# A nanobody against a MoaD/ThiS family protein

The target was a MoaD/ThiS family protein from unclassified Bacillota, and the binder was a nanobody of 125 residues. All structures and changes in binding described here came from computation, not experiment.

Target sequence: MRRQSAGRPAWPYERELAEDVKVKVVVHGHAREYFPDPREEFEYEFTPGERVADMLAAKGIKKELIMRVVAGGASVPLSHELCKGETIILLTPMAGG

Starting nanobody: QVQLQESGGGLVQPGGSLRLSCAASGFDVDLVLMGWFRQAPGKEREFVAASIALFGRTNYADSVKGRFTISTDNAKNTVYLQMNSLNSGDTAVYYCAAKRNFLRLSERESDYDYWGQGTQVTVSS

A model of the two together, with the target as the first chain:
């Protein structure tokens, strides 16, 4: 009877990079002060298929506070799927409103 | 895909005016960092002007302040450089440049990812 030793096959371990599933989020505008976490920038780790609307819900951000979402230099709807490594810009109402 | 195409260069007399155009595709010119750079013969490429139209912000090199104006036309997805009171020091190839997802003004050419082929401006008597 033959067994593989362990010193044994060293299984090559390749680790997927976690950065592959993150977006950078940048927030502009006065209504940011009403977010649960009012930081101007943050990273968001997402599940493939997740949309901007899903991210807003996960962060507790009311979608009514969002005037426009910009990704890749274009306005995108809240149904926009998050893509690894992209920057999502959330525009909120400006002061004096 | 992102493309930038400059036009409007040419020969002009000192004191004259010229408007350069930069037609863009692949992004909205109002929603990104847009810049103009120039390179005179034998010199390094230098900053001219930048804008982030979304925020109404512009910046100009000291040598062109008050003479040059950067602007955008949403309907044509085009960035302009209006150049007035031209002098021989303005002779150069002018380049349009852009950076998506980078909503801070910058004079550094290394901050811009997309470039046009350039348009020649020659100021001569």
């Amino acid at each position: 009877m033959r067994r593989q030793s362990a010193g044994r096959p060293a299984w090559p371990y390749e680790r997927e990079l976690a950065e592959d599933v993150k977006v950078k989020v940048v927030v502009h505008g006065h209504a940011r002060e009403y977010f649960p976490d009012p930081r101007e920038e943050f990273e968001y780790e997402f599940t493939p298929g997740e949309r901007v609307a899903d991210m807003l819900a996960a962060k507790g951000i009311k979608k009514e506070l969002i005037m426009r979402v910009v990704a890749g230099g274009a306005s995108v709807p809240l149904s926009h799927e998050l893509c690894k490594g992209e920057t999502i810009i959330l525009l909120t109402p400006m002061a004096g409103g | 895909q992102v493309q930038l195409q400059e036009s409007g260069g040419g020969l002009v007399q000192p004191g004259g005016s010229l408007r350069l155009s930069c037609a863009a595709s692949g992004f909205d010119v109002d929603l990104v960092l847009m810049g103009w750079f120039r390179q005179a013969p034998g010199k390094e490429r230098e900053f001219v002007a930048a804008s982030i139209a979304l925020f109404g912000r512009t910046n100009y090199a000291d040598s062109v302040k008050g003479r040059f104006t950067i602007s955008t036309d949403n309907a044509k997805n085009t960035v302009y450089l209006q150049m007035n009171s031209l002098n021989s020091g303005d002779t150069a190839v002018y380049y349009c440049a852009a950076k998506r997802n980078f909503l801070r003004l910058s004079e550094r050419e290394s901050d811009y990812d997309y470039w046009g082929q350039g348009t020649q401006v020659t100021v001569s008597s």

Residues are numbered sequentially along each chain, not by an antibody scheme. At the start, all three binding loops met the target's strands and the loop around its G72 and G73. In CDR1, F27 and V32 lay against target G73, D28 made a backbone-to-backbone hydrogen bond with that glycine, and L31 touched target V70 and A74. In CDR2, L54 and F55 rested on target L91, with F55 also meeting target H28. In CDR3, R100 and N101 hydrogen-bonded to the backbone of target G72, while N101 touched target T87 and L103 reached target I89.

Each mutant was made from the best design so far, called the template, and compared with it. All mutations were in the nanobody.

## 1. V32S

V32S caused a large predicted loss of affinity. The CDR1 valine had rested against target G73, and with serine the nanobody could not be placed reliably. Glycine leaves its backbone exposed, and a nonpolar valine probably covered it better than a small hydroxyl side chain.

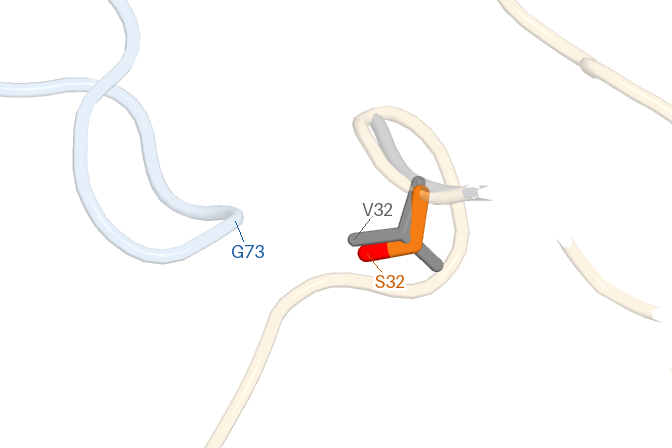
V32S is overlaid on the template's pose beside target G73, with the old side chain gray, the new one orange and the target blue. The close-ups each come from a single predicted structure, whose polar contacts are dashed; the text follows the consensus of the predictions, so the two can differ.

## 2. F55Y

Predicted affinity decreased with F55Y. The CDR2 phenylalanine had contacted target H28 and L91, whereas the mutant had no well-defined binding mode. Tyrosine's added hydroxyl may have been hard to accommodate on this partly nonpolar surface.

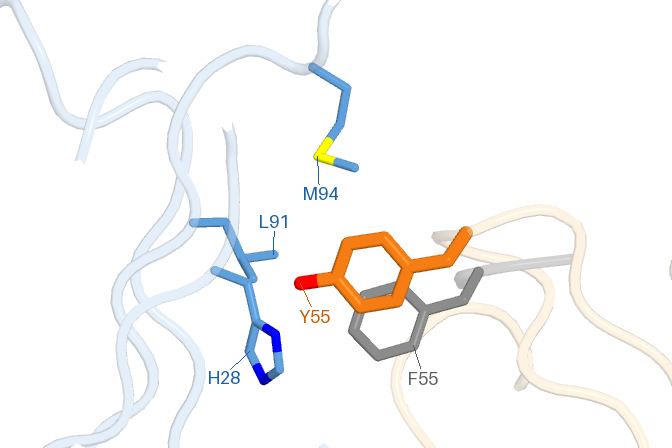
F55Y is shown with target H28, L91 and M94.

## 3. D111E

D111E left predicted affinity essentially unchanged and was not kept. Neither acid made lasting contact with the target from this CDR3 position, consistent with an extra methylene mattering little.

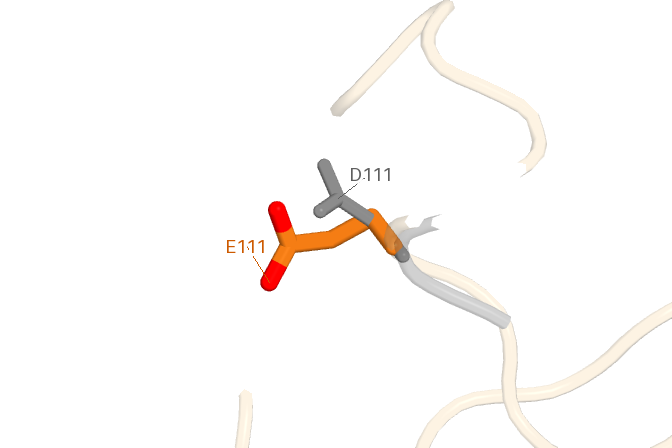
D111E is shown with no target residue near enough to draw.

## 4. N101L

N101L was computed to be strongly unfavorable. The asparagine had hydrogen-bonded to the backbone of target G72 and touched target T87. Leucine is similar in size, but its side chain cannot form hydrogen bonds, which may explain why no dependable complex emerged.

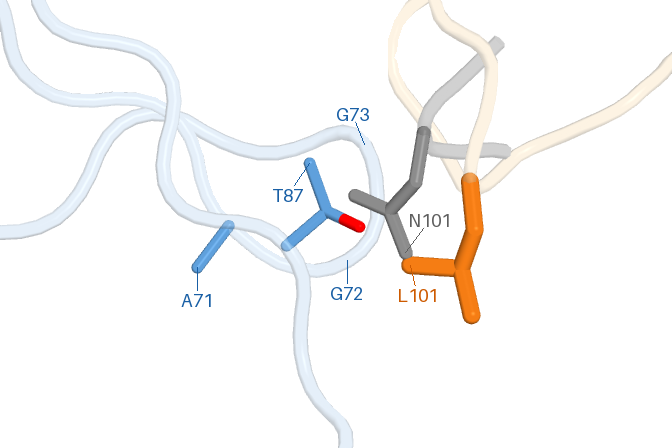
N101L is shown with target A71, G72, G73 and T87.

## 5. V32T+R57S

The modelled interface deteriorated sharply with V32T+R57S, and the binder's placement became uncertain. V32 had touched target G73, while R57 in CDR2 had no stable partner. A hydroxyl at position 32 was the likelier cause, given V32S, but the mutations were not separated.

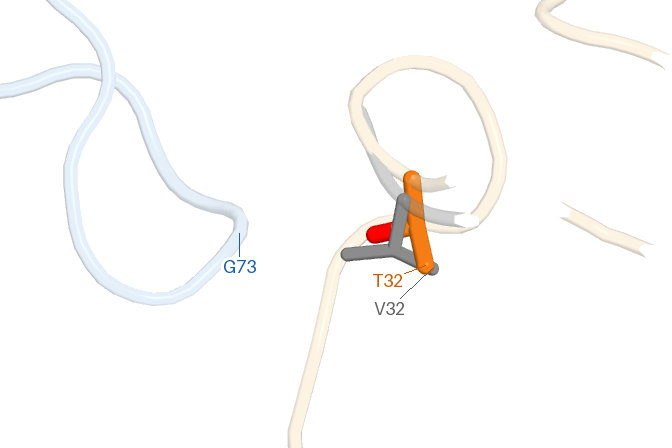
V32T is shown beside target G73.

## 6. L31F

L31F brought a predicted loss. The CDR1 leucine had fitted against target V70 and A74, and the mutant gave no trustworthy pose. Since both side chains are hydrophobic, the ring's bulk or shape was the probable difficulty.

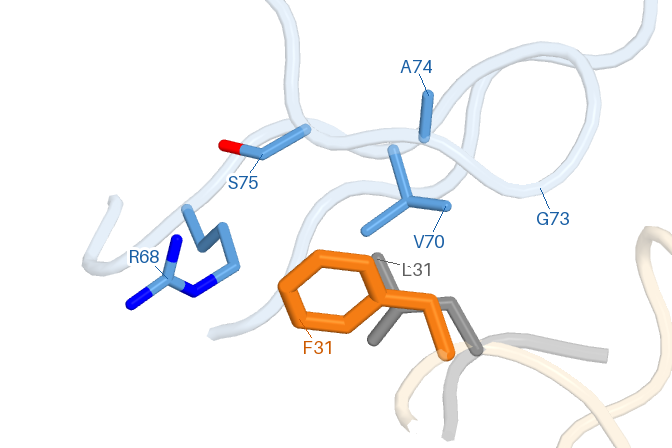
L31F is shown with target R68, V70, G73, A74 and S75.

## 7. N101H

Predicted affinity fell steeply with N101H, and the complex was left undefined. Histidine can form hydrogen bonds, but its ring presumably could not reproduce the amide's geometry at target G72 and T87. Polarity alone appeared insufficient.

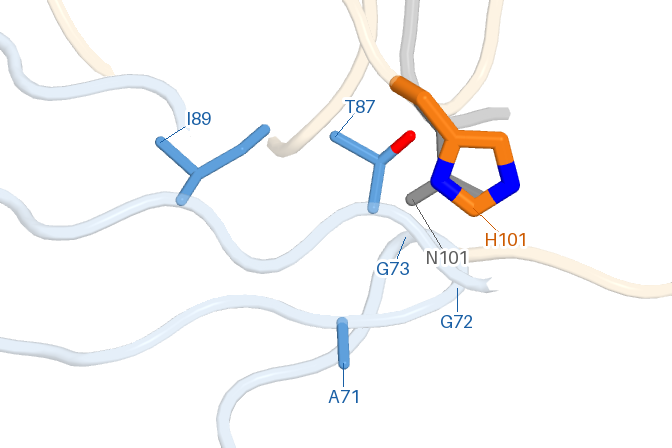
N101H is shown with target A71, G72, G73, T87 and I89.

## 8. L103T

The modelled interface improved with L103T, which became the template. Leucine had contacted target I89, whereas threonine lay against target V26. Binder L54 gained contacts with target V70 and I89, and binder F55 with target V26, while binder F27, V32 and R100 lost theirs with target G73. The shorter CDR3 side chain may have let the nanobody settle differently, bringing CDR2 further onto the hydrophobic strand surface.

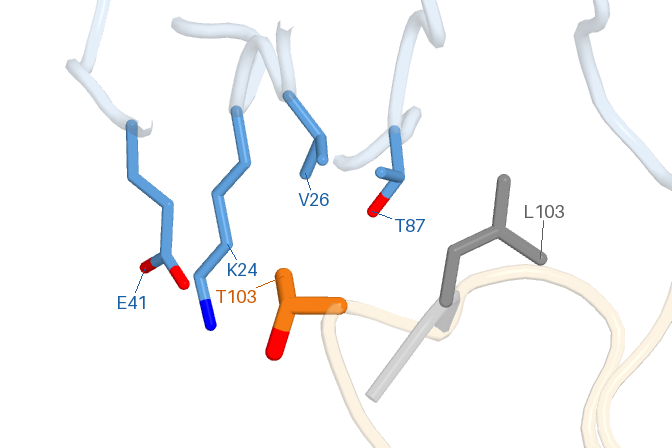
L103T is shown with target K24, V26, E41 and T87, the old binder overlaid on the new pose.

## 9. N101R+T103V

N101R+T103V produced a large predicted loss. In the new template, N101 touched target E86 and T87 and hydrogen-bonded to the latter's backbone, while T103 met target V26. The mutant could not be positioned with confidence. Earlier results cast suspicion on the long, charged arginine, although removing the threonine hydroxyl may also have mattered.

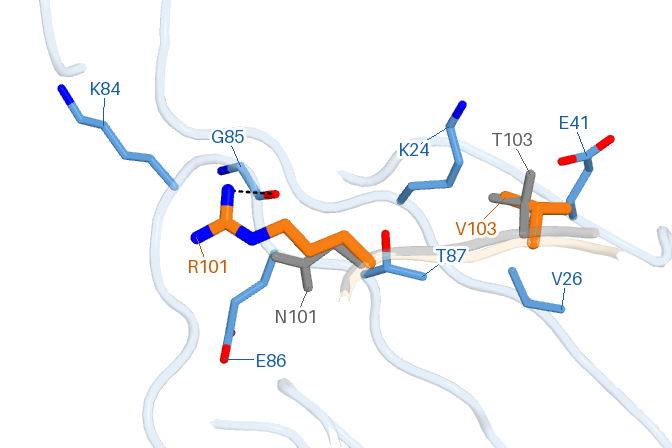
N101R+T103V is shown with target residues including V26, E41, E86 and T87.

## 10. N101T

On its own, N101T was computed to be highly unfavorable, and no reliable pose remained. Threonine is polar but shorter than asparagine and branched near the backbone, so it probably could not make the same bond to target T87.

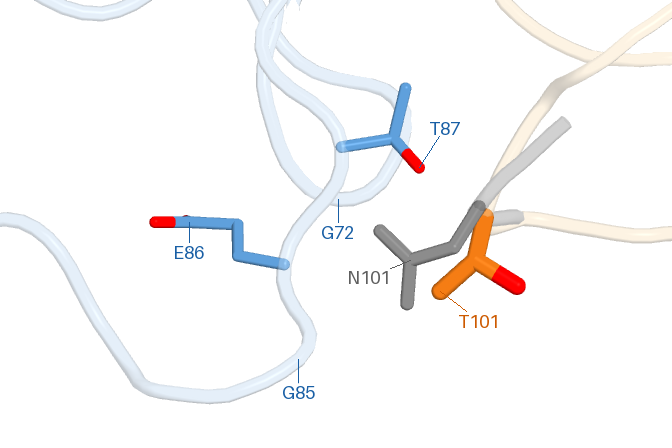
N101T is shown with target G72, G85, E86 and T87.

## 11. R104K

Predicted affinity held about level with R104K, and the template kept arginine. That CDR3 residue had formed a salt bridge with target E41. Lysine found no steady partner, and binder F55 lost contact with target V26. The bridge therefore seemed to contribute little, at least while the positive charge remained.

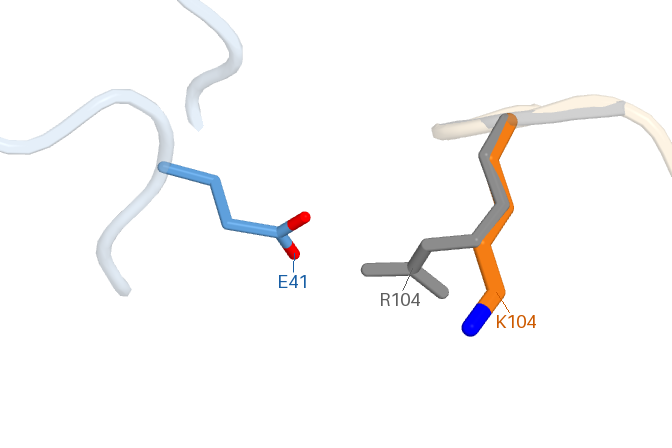
R104K is shown with target E41.

## 12. K99L

K99L gave a predicted gain and joined L103T in the template. Neither lysine nor leucine at this CDR3 position consistently touched the target, so the contacts did not explain the result. An effect on the loop's own conformation was one possibility.

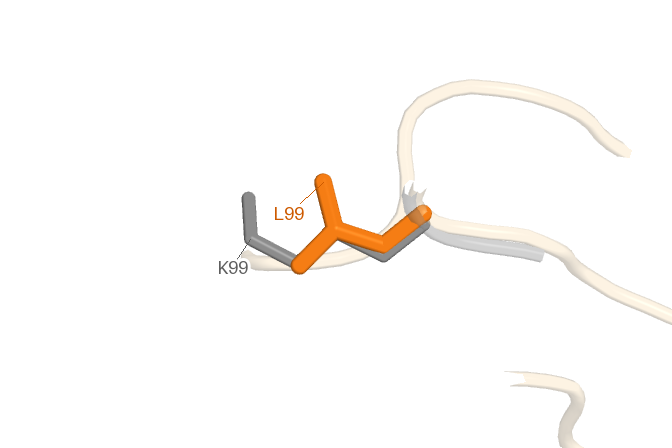
K99L is shown with no target residue within drawing distance.

## 13. L31I+N101G

With L31I+N101G, predicted affinity decreased greatly and the pose became uncertain. L31 had nestled among target R68, V70, G73 and A74, and N101 had been hydrogen-bonded to target T87. Isoleucine moved a branch point, while glycine removed the amide and added flexibility. Either could have contributed.

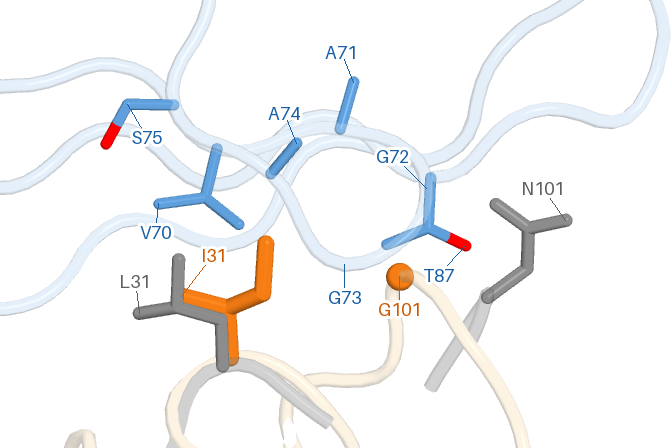
L31I+N101G is overlaid on the template's pose near target residues including V70, G73, A74 and T87.

## 14. T103L

The reversion T103L was computed to be unfavorable. Threonine had touched target K24 and V26. Leucine returned to target I89, and binder F55 lost its contact with target V26. This mirrored mutant 8 and supported the preference for threonine with K99L present.

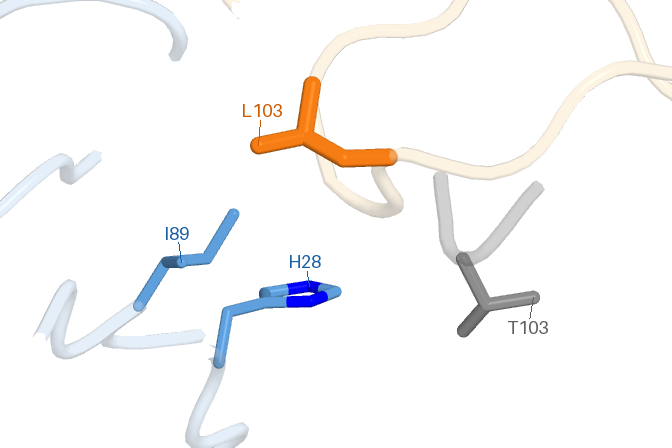
T103L is shown with target H28 and I89, the old binder overlaid on the new pose.

## 15. L31G

A large predicted loss followed L31G. Where leucine had covered target R68, V70, G73 and A74, glycine only grazed V70 and G73. A new salt bridge between binder D30 and target R68 apparently could not compensate for the missing hydrophobic contact.

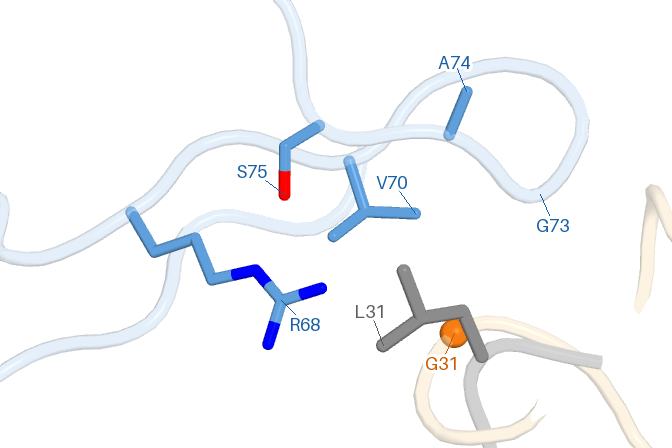
L31G is shown with target R68, V70, G73, A74 and S75.

## 16. F27H+F102W

F27H+F102W made the modelled interface deteriorate severely, leaving no convincing arrangement. In this template, F27 lay against target G73 and F102, in CDR3, against target I89. Histidine's polarity, tryptophan's bulk or both may have been responsible.

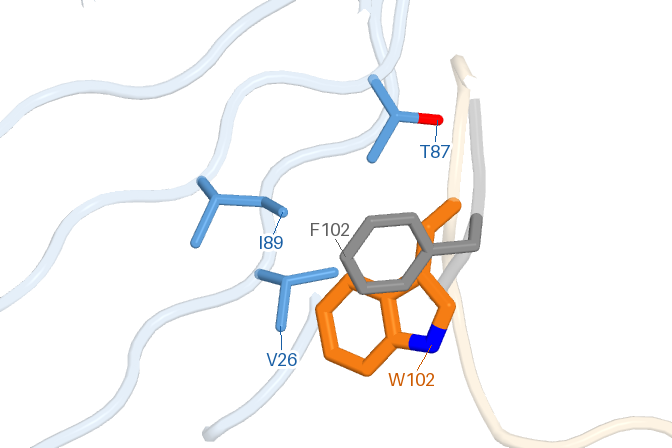
F102W is overlaid on the template's pose with target V26, T87 and I89.

## 17. F27Q+N101S

Predicted affinity dropped sharply with F27Q+N101S, and the binding mode was unresolved. Glutamine replaced the ring beside target G73, and serine replaced the amide at target T87. The result fitted the other losses at position 101, although a share from F27Q could not be excluded.

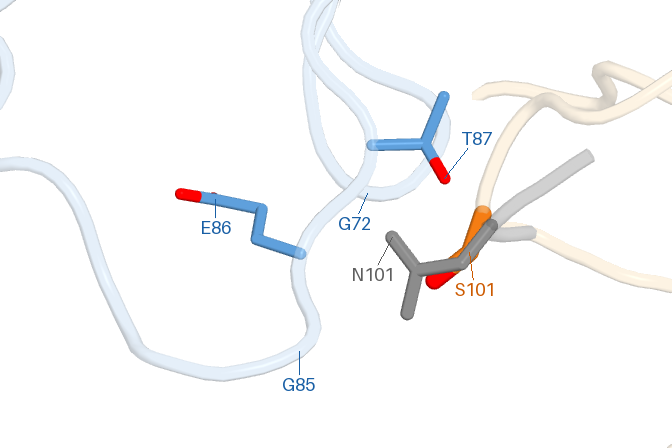
N101S is overlaid on the template's pose with target G72, G85, E86 and T87.

## 18. R57S+F102Y

Predicted affinity increased with R57S+F102Y, and both mutations entered the template. Tyrosine preserved the ring's contact with target I89, and position 57 still had no steady partner. Binder D28 lost its hydrogen bond to target G73, and binder L31 and F55 lost contact with target R68 and V26, respectively. These changes did not account for the gain, and neither mutation could be credited alone.

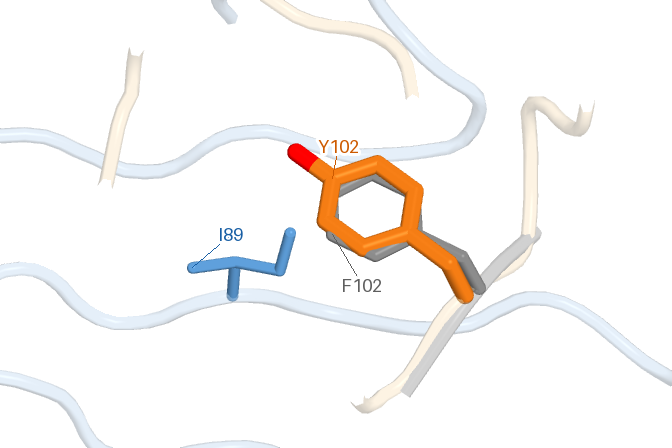
F102Y is shown beside target I89.

## 19. V32Y+F55L

V32Y+F55L was computed to be very unfavorable. Tyrosine still touched target G73, while leucine kept the contact with target H28 but not that with target I89. Binder T103 gained a contact with target K24. Reduced coverage of the strands or crowding at the glycine loop could have caused the loss.

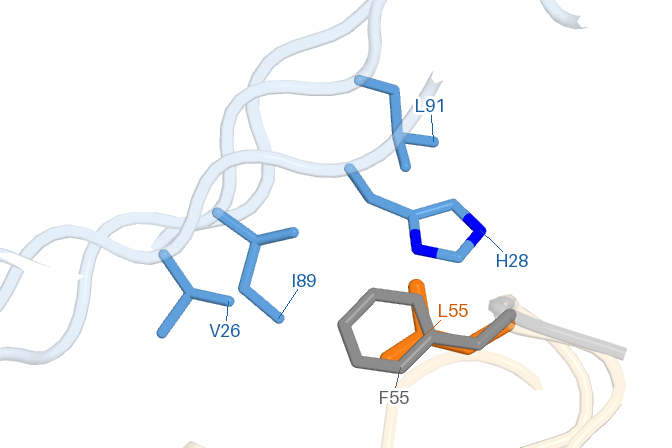
F55L is shown with target V26, H28, I89 and L91.

## The final design and the target's preferences

The best design was mutant 18, which carried R57S+K99L+F102Y+L103T and had a much higher predicted affinity than the start.

Final nanobody: QVQLQESGGGLVQPGGSLRLSCAASGFDVDLVLMGWFRQAPGKEREFVAASIALFGSTNYADSVKGRFTISTDNAKNTVYLQMNSLNSGDTAVYYCAALRNYTRLSERESDYDYWGQGTQVTVSS

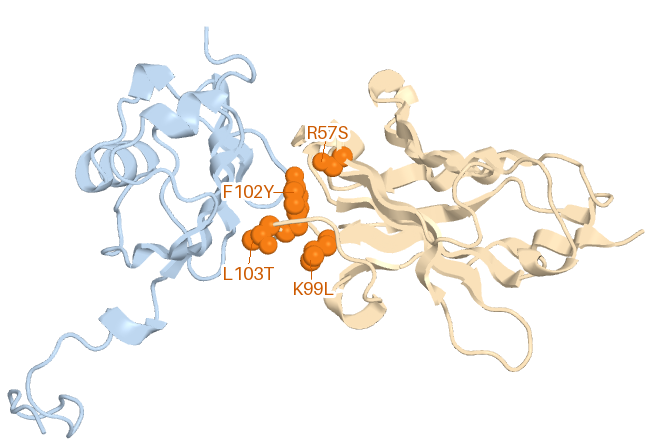
The final complex is shown with the target pale blue, the binder pale orange and the side chains that differ from the start as orange spheres.

In this confidently modelled complex, binder L31, V32 and R100 lay along the target's G72 to A74 loop. Binder L54, F55 and Y102 converged on target I89, with L54 extending to target V70 and L91, and F55 to target H28. Binder N101 bonded to the backbone of target T87, T103 met target V26, and R104 paired with target E41.

The predictions favored closely fitted hydrophobic side chains around a specific polar contact. On the binder, that meant asparagine at 101, leucine at 31, valine at 32, phenylalanine at 55 and threonine rather than leucine at 103. They also favored leucine at 99, and tyrosine at 102 together with serine at 57, for reasons the contacts left open. Conservative changes at 104 and 111 made little difference. The predictions argued against replacing N101, against making position 31 aromatic or stripping its side chain, and against introducing a hydroxyl at 32 or 55.